Designing a minibinder against bis(5'-nucleosyl)-tetraphosphatase

The target is bis(5'-nucleosyl)-tetraphosphatase [asymmetrical] from the TACK group.

Target sequence: MLWKDVLKNMLKEYSAGAVLFGNFANNERKFLLLHYTSGHWDFPKGNVEAGETETETVKREIFEETGITDIRFVEGFVQPTFYKYKRGGSLVHKKVSFYLAQTATSSIKLSNEHQDFLWAECFSALTTLTYRSARDILVSADKFIKDRQKI

Starting binder sequence: QPSPNMSPSSRKAYRQLRELYELTRRQIRRRRRRRANGGGGGDDDDDNADDFEIILEYLLDRYPPADQPPEVQEAIEAVRAAIRELRALQ

Predicted structure:
């Protein structure tokens, strides 16, 4: 057993989230961003719990964070991200899988883990998101939606 | 200042390019203040030139430069110049 394999396998976290969009009253595509109490803007996401699929996690986390229940996943879009961080002196290997989902619901009931929200068109979302990886995911999602609409 | 005869699409492109330019200029000023004050340690949370480049690439894909009036072309070049300036400060 290689020592580095033990380190890579000891602390792992799995999260799932979604680029959530809607075409509300003016039929303009808007994306949901959440302002986390840690100070960053990101998509809704959370840890995958035992016995959940990633899409079950997304449904649960979106409901818990926003009150939204009417999401429909866009088939064929999933974007994994990977990063490492330290927790209590241990190295954690984190994976977050981002799905693409649509809702007709614009009203938000925020959880206490978030201080604000924003429904934003793509440019405003790109300038609001804190992390480059989230911007890359949003560009991919916006393009994916456009390509499926065949315009 | 965009022409009053500019199409709605080109007016939107111009406004978004101006906003991106101002965000890039704000970051340039922030970095210059830190250098002038002797604070050598950068804040790793600061947006860098690559972050603004991603947003510019999005805008150019949505509003192809060849289709744009001179005012938008000039705005694109102003953003490119601001990004180059930011990159030189990193």
């Amino acid at each position: 057993m290689l020592w580095k394999d033990v380190l890579k396998n000891m602390l792992k976290e799995y999260s799932a989230g979604a680029v959530l969009f809607g075409n509300f009253a003016n039929n303009e595509r808007k994306f949901l961003l959440l302002h986390y109490t840690s100070g960053h803007w990101d998509f809704p996401k959370g840890n995958v719990e035992a016995g959940e699929t990633e899409t079950e996690t997304v449904k649960r986390e979106i409901f818990e964070e926003t009150g939204i229940t009417d999401i429909r996943f866009v088939e064929g879009f999933v974007q994994p991200t990977f990063y490492k961080y330290k927790r209590g002196g241990s190295l954690v290997h984190k994976k977050v899988s981002f799905y693409l989902a649509q809702t007709a619901t614009s009203s938000i009931k925020l959880s206490n883990e978030h201080q604000d929200f924003l429904w934003a068109e793509c440019f405003s979302a790109l300038t609001t998101l804190t992390y480059r990886s989230a911007r890359d995911i949003l560009v991919s999602a916006d393009k994916f939606i456009k390509d499926r609409q065949k315009i | 200042q965009p022409s009053p005869n500019m199409s709605p699409s080109s007016r939107k492109a111009y406004r978004q390019l101006r906003e991106l330019y101002e965000l890039t200029r704000r970051q340039i000023r922030r970095r210059r203040r830190r250098r002038a004050n002797g604070g050598g340690g950068g804040d790793d949370d600061d947006d860098n030139a690559d972050d603004f480049e991603i947003i510019l690439e999005y805008l150019l894909d949505r509003y192809p430069p060849a289709d744009q009036p001179p005012e938008v072309q000039e705005a694109i070049e102003a953003v490119r110049a601001a990004i180059r300036e930011l990159r030189a400060l990193q």

All structures and binding outcomes here are computed predictions, and experiments might show something different.

Variant 1. The binder edits are D47N/D51L/Y58W. Loop residue Asp47 and helix 2 residue Asp51 start out in salt bridges with target Arg135, while Tyr58 rests against target Cys122, Phe123 and Leu126. Modelled with the target, this variant is seemingly a weaker binder than the start, which remains the running best. It has no reliable placement. Removing both negative charges beside Arg135 could be responsible, though the edits cannot be separated.

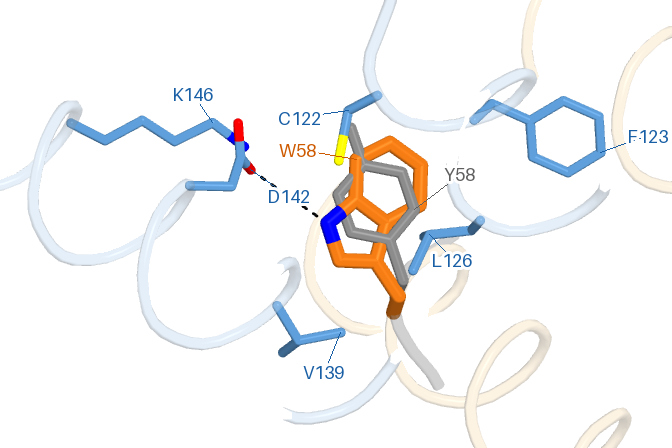
Y58W is shown near target Cys122, Phe123 and Leu126, with the old side chain gray, the new one orange and target residues blue. In every panel, a dashed line is a polar contact in that particular model; some don't hold up in repeat predictions, and the text doesn't count them.

Variant 2. Next comes R35N/I54L/I55L. Arg35, in helix 1, has no lasting target contact. In helix 2, Ile54 lies against target Arg132, and Ile55 against Phe123, Leu126 and Thr127. The predicted consequence is impaired binding, so the edits are dropped. The complex is again too uncertain to read. Leucine branches farther from the backbone than isoleucine, which might spoil the fit at either site.

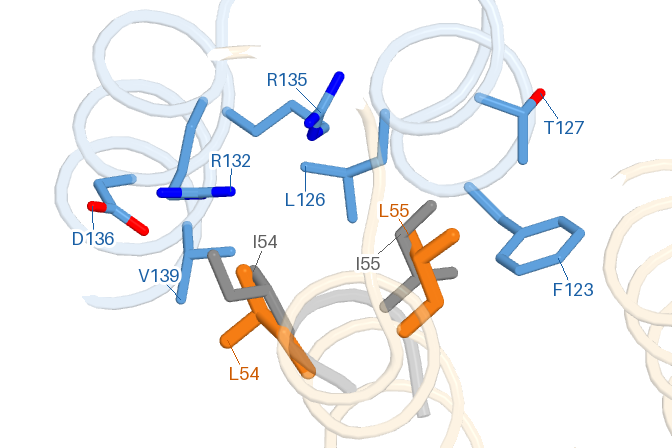
I54L and I55L are shown with target Phe123, Leu126, Thr127 and Arg132.

Variant 3. I54L is tried alone, replacing the isoleucine that touches target Arg132. Following this edit, the binder is expected to bind far more tightly, and it becomes the running best. Leu54 reaches both Arg132 and Arg135, probably because its shape suits the nonpolar stems of these arginines. This also points to I55L, or less plausibly the non-contacting R35N, as the trouble in variant 2.

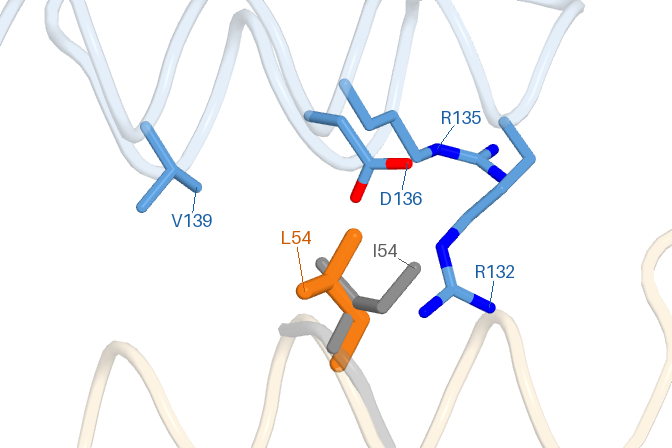
I54L is shown with target Arg132, Arg135, Asp136 and Val139.

Variant 4. In R31Q/Y58W/R62E, Arg31 of helix 1 has no steady partner, Tyr58 covers target Cys122, Phe123 and Leu126, and Arg62 of helix 2 sits near the similarly charged target Lys146. Predicted binding improves, and all three edits carry forward. Gln31 stays clear of the target, while Trp58 keeps the packing and hydrogen-bonds to Asp142. Glu62 forms a salt bridge with Lys146, despite lying near negative Asp142. Turning repulsion into attraction is a plausible benefit, but no edit is isolated.

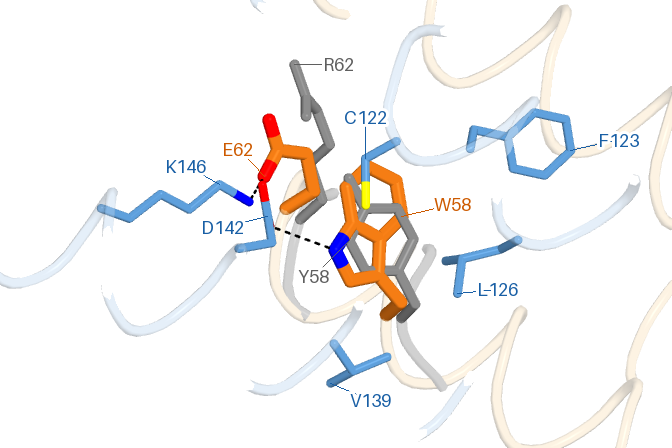
Y58W and R62E are shown with target Phe123, Leu126, Asp142 and Lys146.

Variant 5. G39L changes a glycine in the binder's loop that has no persistent target contact. The modelled variant appears to be a weaker binder and is set aside. Leu39 finds no partner either, so contacts do not explain the result. The loop may benefit from glycine's flexibility here.

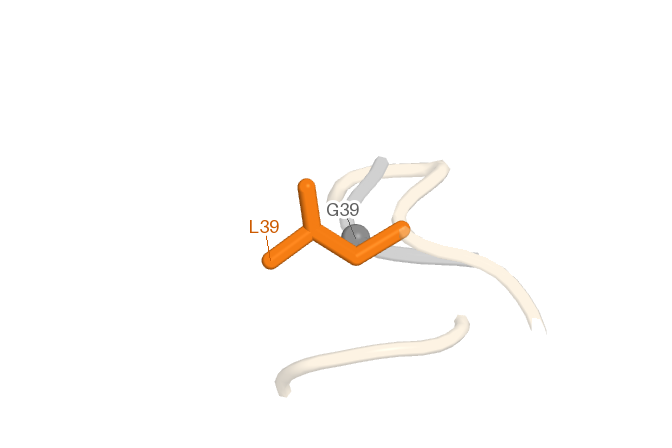
G39L is shown with no target residue near enough to draw.

Variant 6. The binder is changed by D46E/D47M/W58Y. Loop residue Asp46 has no steady contact, Asp47 pairs with target Arg135, and Trp58 holds its packing and its hydrogen bond to Asp142. The computed effect is enhanced binding, making this the running best. Glu46 remains unengaged, Met47 trades the salt bridge for packing on Arg135, and Tyr58 keeps the packing without the hydrogen bond. Binder Asp45 and Asp51 also settle against Thr130 and Arg135 respectively. A snugger fit around the loop may explain the gain.

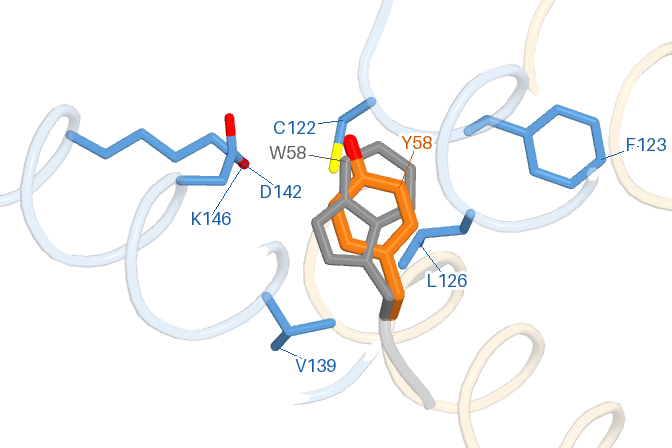
W58Y is shown with target Cys122, Phe123, Leu126 and Asp142.

Variant 7. Q16E/G41P/Y58W alters Gln16, which lies in helix 1 against target Phe123, the non-contacting loop residue Gly41, and Tyr58 on its usual patch. The binder is expected to bind about as tightly as the running best, which stays. Glu16 still touches Phe123 but brings negative charge near target Glu121, Pro41 makes no steady contact, and Trp58 hydrogen-bonds to Asp142. These effects may cancel, or each may be small.

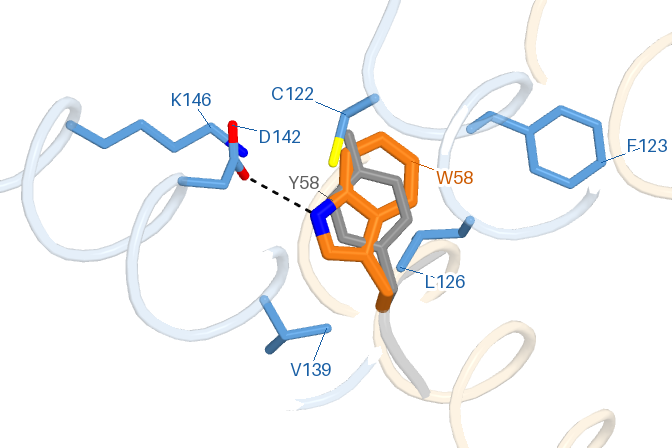
Y58W is shown beside target Phe123, Leu126, Val139 and Asp142.

Variant 8. Y58W alone replaces the tyrosine covering target Cys122, Phe123 and Leu126. Predicted binding remains comparable, and Tyr58 is kept. Tryptophan preserves that packing, reaches Val139 and hydrogen-bonds to Asp142, yet the additions bring no clear gain. Either aromatic ring seems sufficient. By inference, the gains in variants 4 and 6 owe more to their other edits, with R62E and D47M the likeliest contributors.

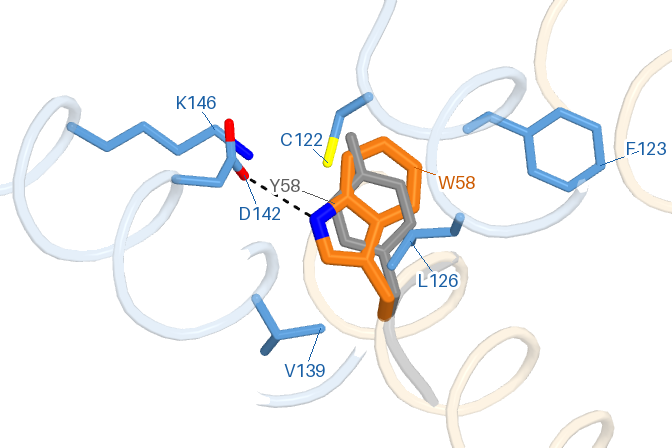
Y58W is shown among target Cys122, Phe123, Leu126, Val139 and Asp142.

Variant 9. In L20I/M47F/L59A, Leu20 of helix 1 and Leu59 of helix 2 both press on target Phe123, while Met47 lies along Arg135. In the modelled complex, this looks like a much weaker binder, and it is not kept. Ile20 retains its contact, Phe47 touches Thr127 as well as Arg135, and Ala59 loses hold of the target. Binder Leu54 picks up Val139, and Tyr58 hydrogen-bonds to Asp142. A gap left beside Phe123 by the small alanine may outweigh these additions, though the other edits could also cost something.

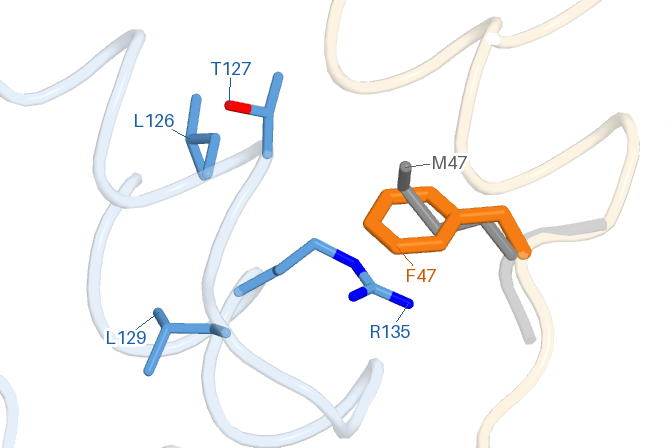
M47F is shown with target Leu126, Thr127, Leu129 and Arg135.

Variant 10. Q16E/R26Q/Y58W changes Gln16 and Tyr58, both touching target Phe123, and Arg26, a helix 1 residue without a steady partner. No net effect on binding is predicted, so the running best stands. Glu16 again sits near Glu121, Gln26 stays unengaged, Trp58 hydrogen-bonds to Asp142, and Leu54 reaches Val139. The existing packing survives, which probably explains why little changes.

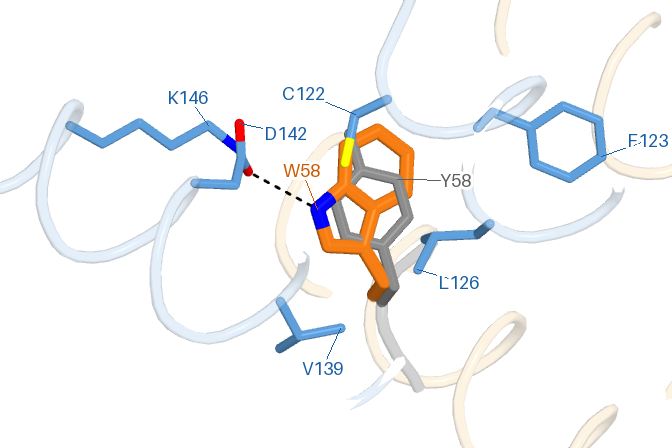
Y58W is shown next to target Cys122, Phe123, Leu126 and Asp142.

Variant 11. L54F/Y58L/E62N runs along helix 2, where Leu54 meets target Arg132 and Arg135, Tyr58 covers the patch around Phe123, and Glu62 pairs with Lys146. After these edits, the binder is expected to bind far less tightly, and they are discarded. No dependable complex emerges. Crowding at 54, loss of the ring at 58 and loss of the charge at 62 are all possible causes.

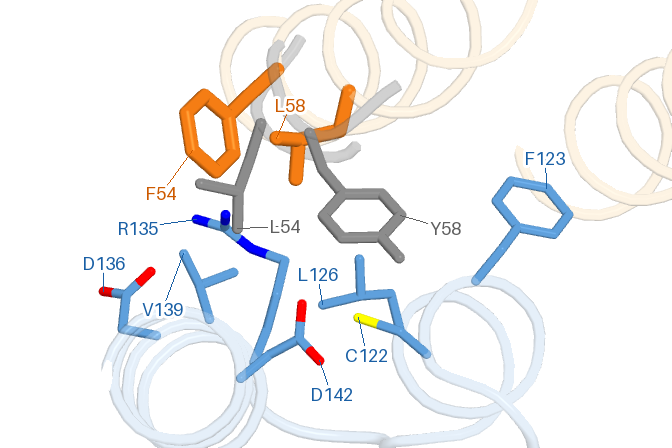
L54F and Y58L are shown with target Phe123, Leu126, Arg135 and Val139.

Variant 12. Q16E alone adds a charge to a side chain resting on target Phe123. Computed binding stays about level, and Gln16 is retained. Glutamate, nearly the same shape, keeps that contact while lying near Glu121. The repulsion seems to cost little, perhaps because water screens it. This suggests that variants 7 and 10 hid no large opposing effects.

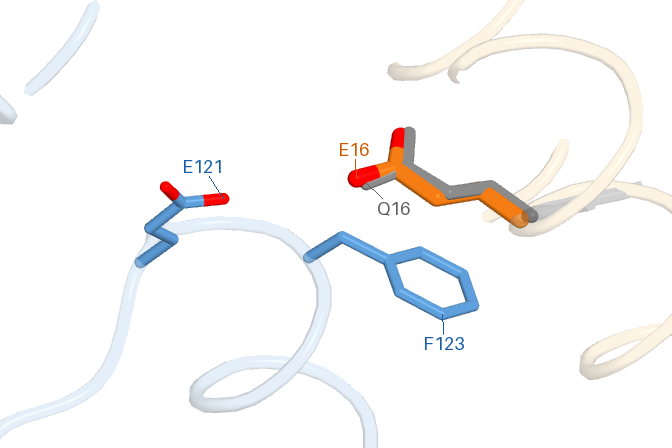
Q16E is shown with target Glu121 and Phe123.

Variant 13. D43P replaces a loop aspartate with no regular target contact. The modelled variant seems no different as a binder, leaving the running best unchanged. Pro43 has no partner either, and the loop apparently tolerates a stiffer, uncharged residue here.

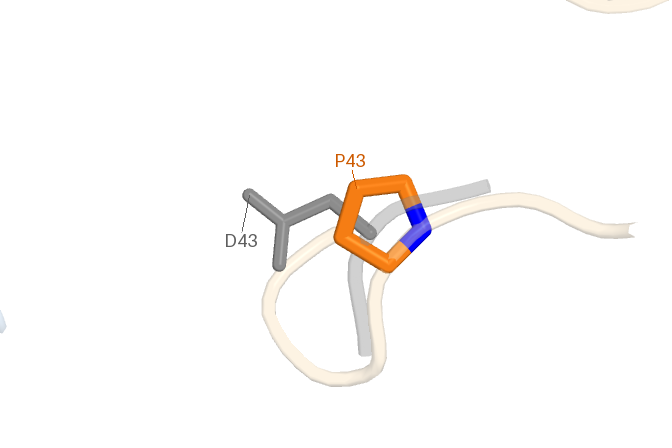
D43P is shown with no target residue close enough to include.

Variant 14. The edits are D45L/I55V/Y58L. Asp45 touches target Thr130, Ile55 fits against Phe123, Leu126 and Thr127, and Tyr58 covers Cys122, Phe123 and Leu126. The prediction is a large impairment of binding, so none carries forward. The binder's position becomes uncertain. Shrinking both 55 and 58 may leave the hydrophobic patch underfilled, although D45L could contribute.

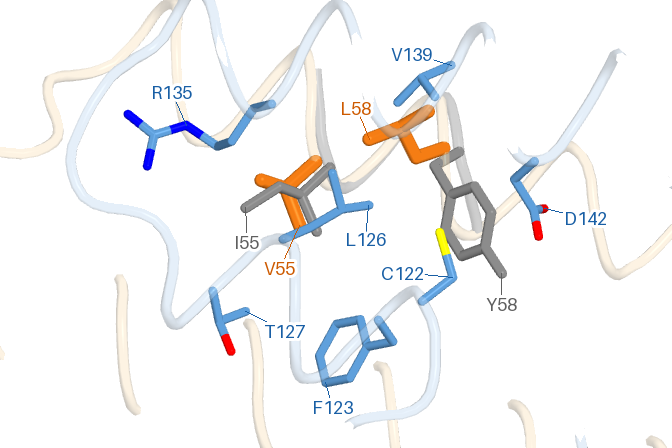
I55V and Y58L are shown near target Phe123, Leu126 and Thr127, with the variant laid onto the earlier design's pose.

Variant 15. K12R/I55W/Y58D changes Lys12 of helix 1, which only grazes target Glu121, along with Ile55 and Tyr58, which share Phe123 and Leu126. The binder is expected to hold the target much less tightly, and the running best stays. No trustworthy arrangement is found. Tryptophan may be too bulky at 55, and aspartate at 58 would put a charge against a nonpolar surface.

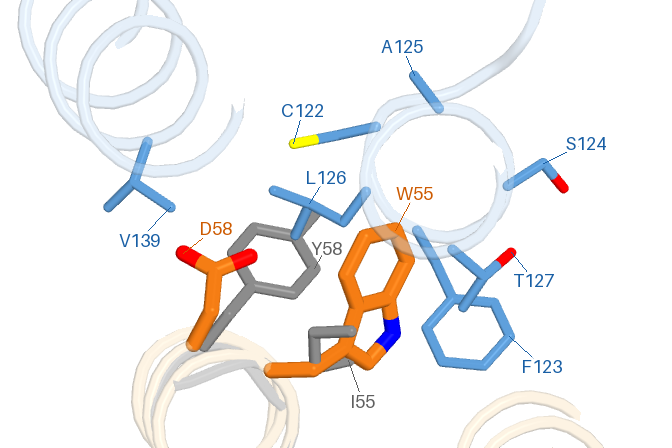
I55W and Y58D are shown near target Cys122, Phe123 and Leu126, with the variant superimposed on the earlier design's pose.

Variant 16. I55Q alone replaces the isoleucine nestled against target Phe123, Leu126 and Thr127. Predicted binding deteriorates sharply, and Ile55 stays. The model cannot place this binder with confidence. A polar amide probably suits this hydrophobic site poorly. Variants with leucine, valine or tryptophan here also lost ground, so shape may matter too, although each carried other edits.

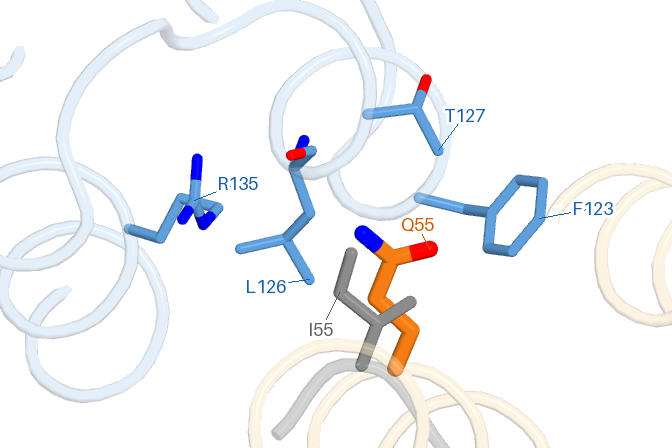
I55Q is shown with target Phe123, Leu126, Thr127 and Arg135.

The best design overall is variant 6, which differs from the start by R31Q/D46E/D47M/I54L/R62E. It is predicted to bind far better than the start, with a confidently modelled interface.

Final binder sequence: QPSPNMSPSSRKAYRQLRELYELTRRQIRRQRRRRANGGGGGDDDEMNADDFELILEYLLDEYPPADQPPEVQEAIEAVRAAIRELRALQ

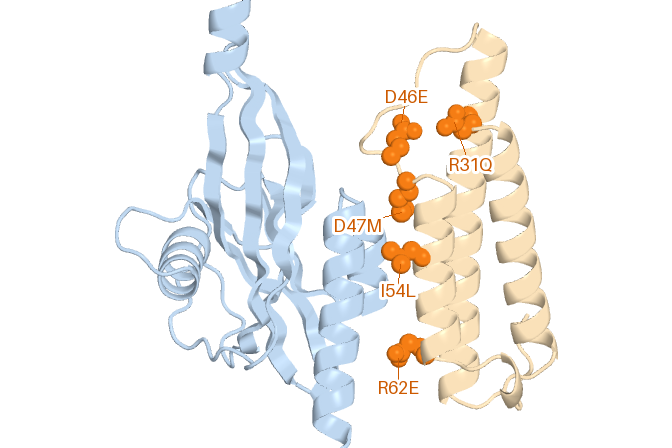
The whole final complex is shown with the target pale blue, the binder pale orange and side chains that differ from the start as orange spheres.

The predictions favor a binder that covers the target's hydrophobic patch around Phe123 and Leu126. Binder helix 2 does this with isoleucine at 55, tyrosine or tryptophan at 58, and leucine at 59. From helix 1, Gln16, Glu19 and Leu20 also meet Phe123, and Leu23 meets Thr127. Position 16 accepts glutamate as well.

Beside that patch, the predictions most clearly favor leucine at 54, lying against target Arg132 and Arg135. Methionine at 47 against Arg135 and glutamate at 62 opposite Lys146 also look favorable, though neither was tested alone. Asp51 supplies a salt bridge to Arg135, and Asp45 rests on Thr130.

The clearest thing to avoid is a polar residue such as glutamine at 55. Combined edits also caution against resizing 55, removing the ring at 58, shrinking 59, enlarging 54, or taking away both acids near Arg135. Away from the interface, the loop tolerates proline at 43, but the predictions favor glycine over leucine at 39.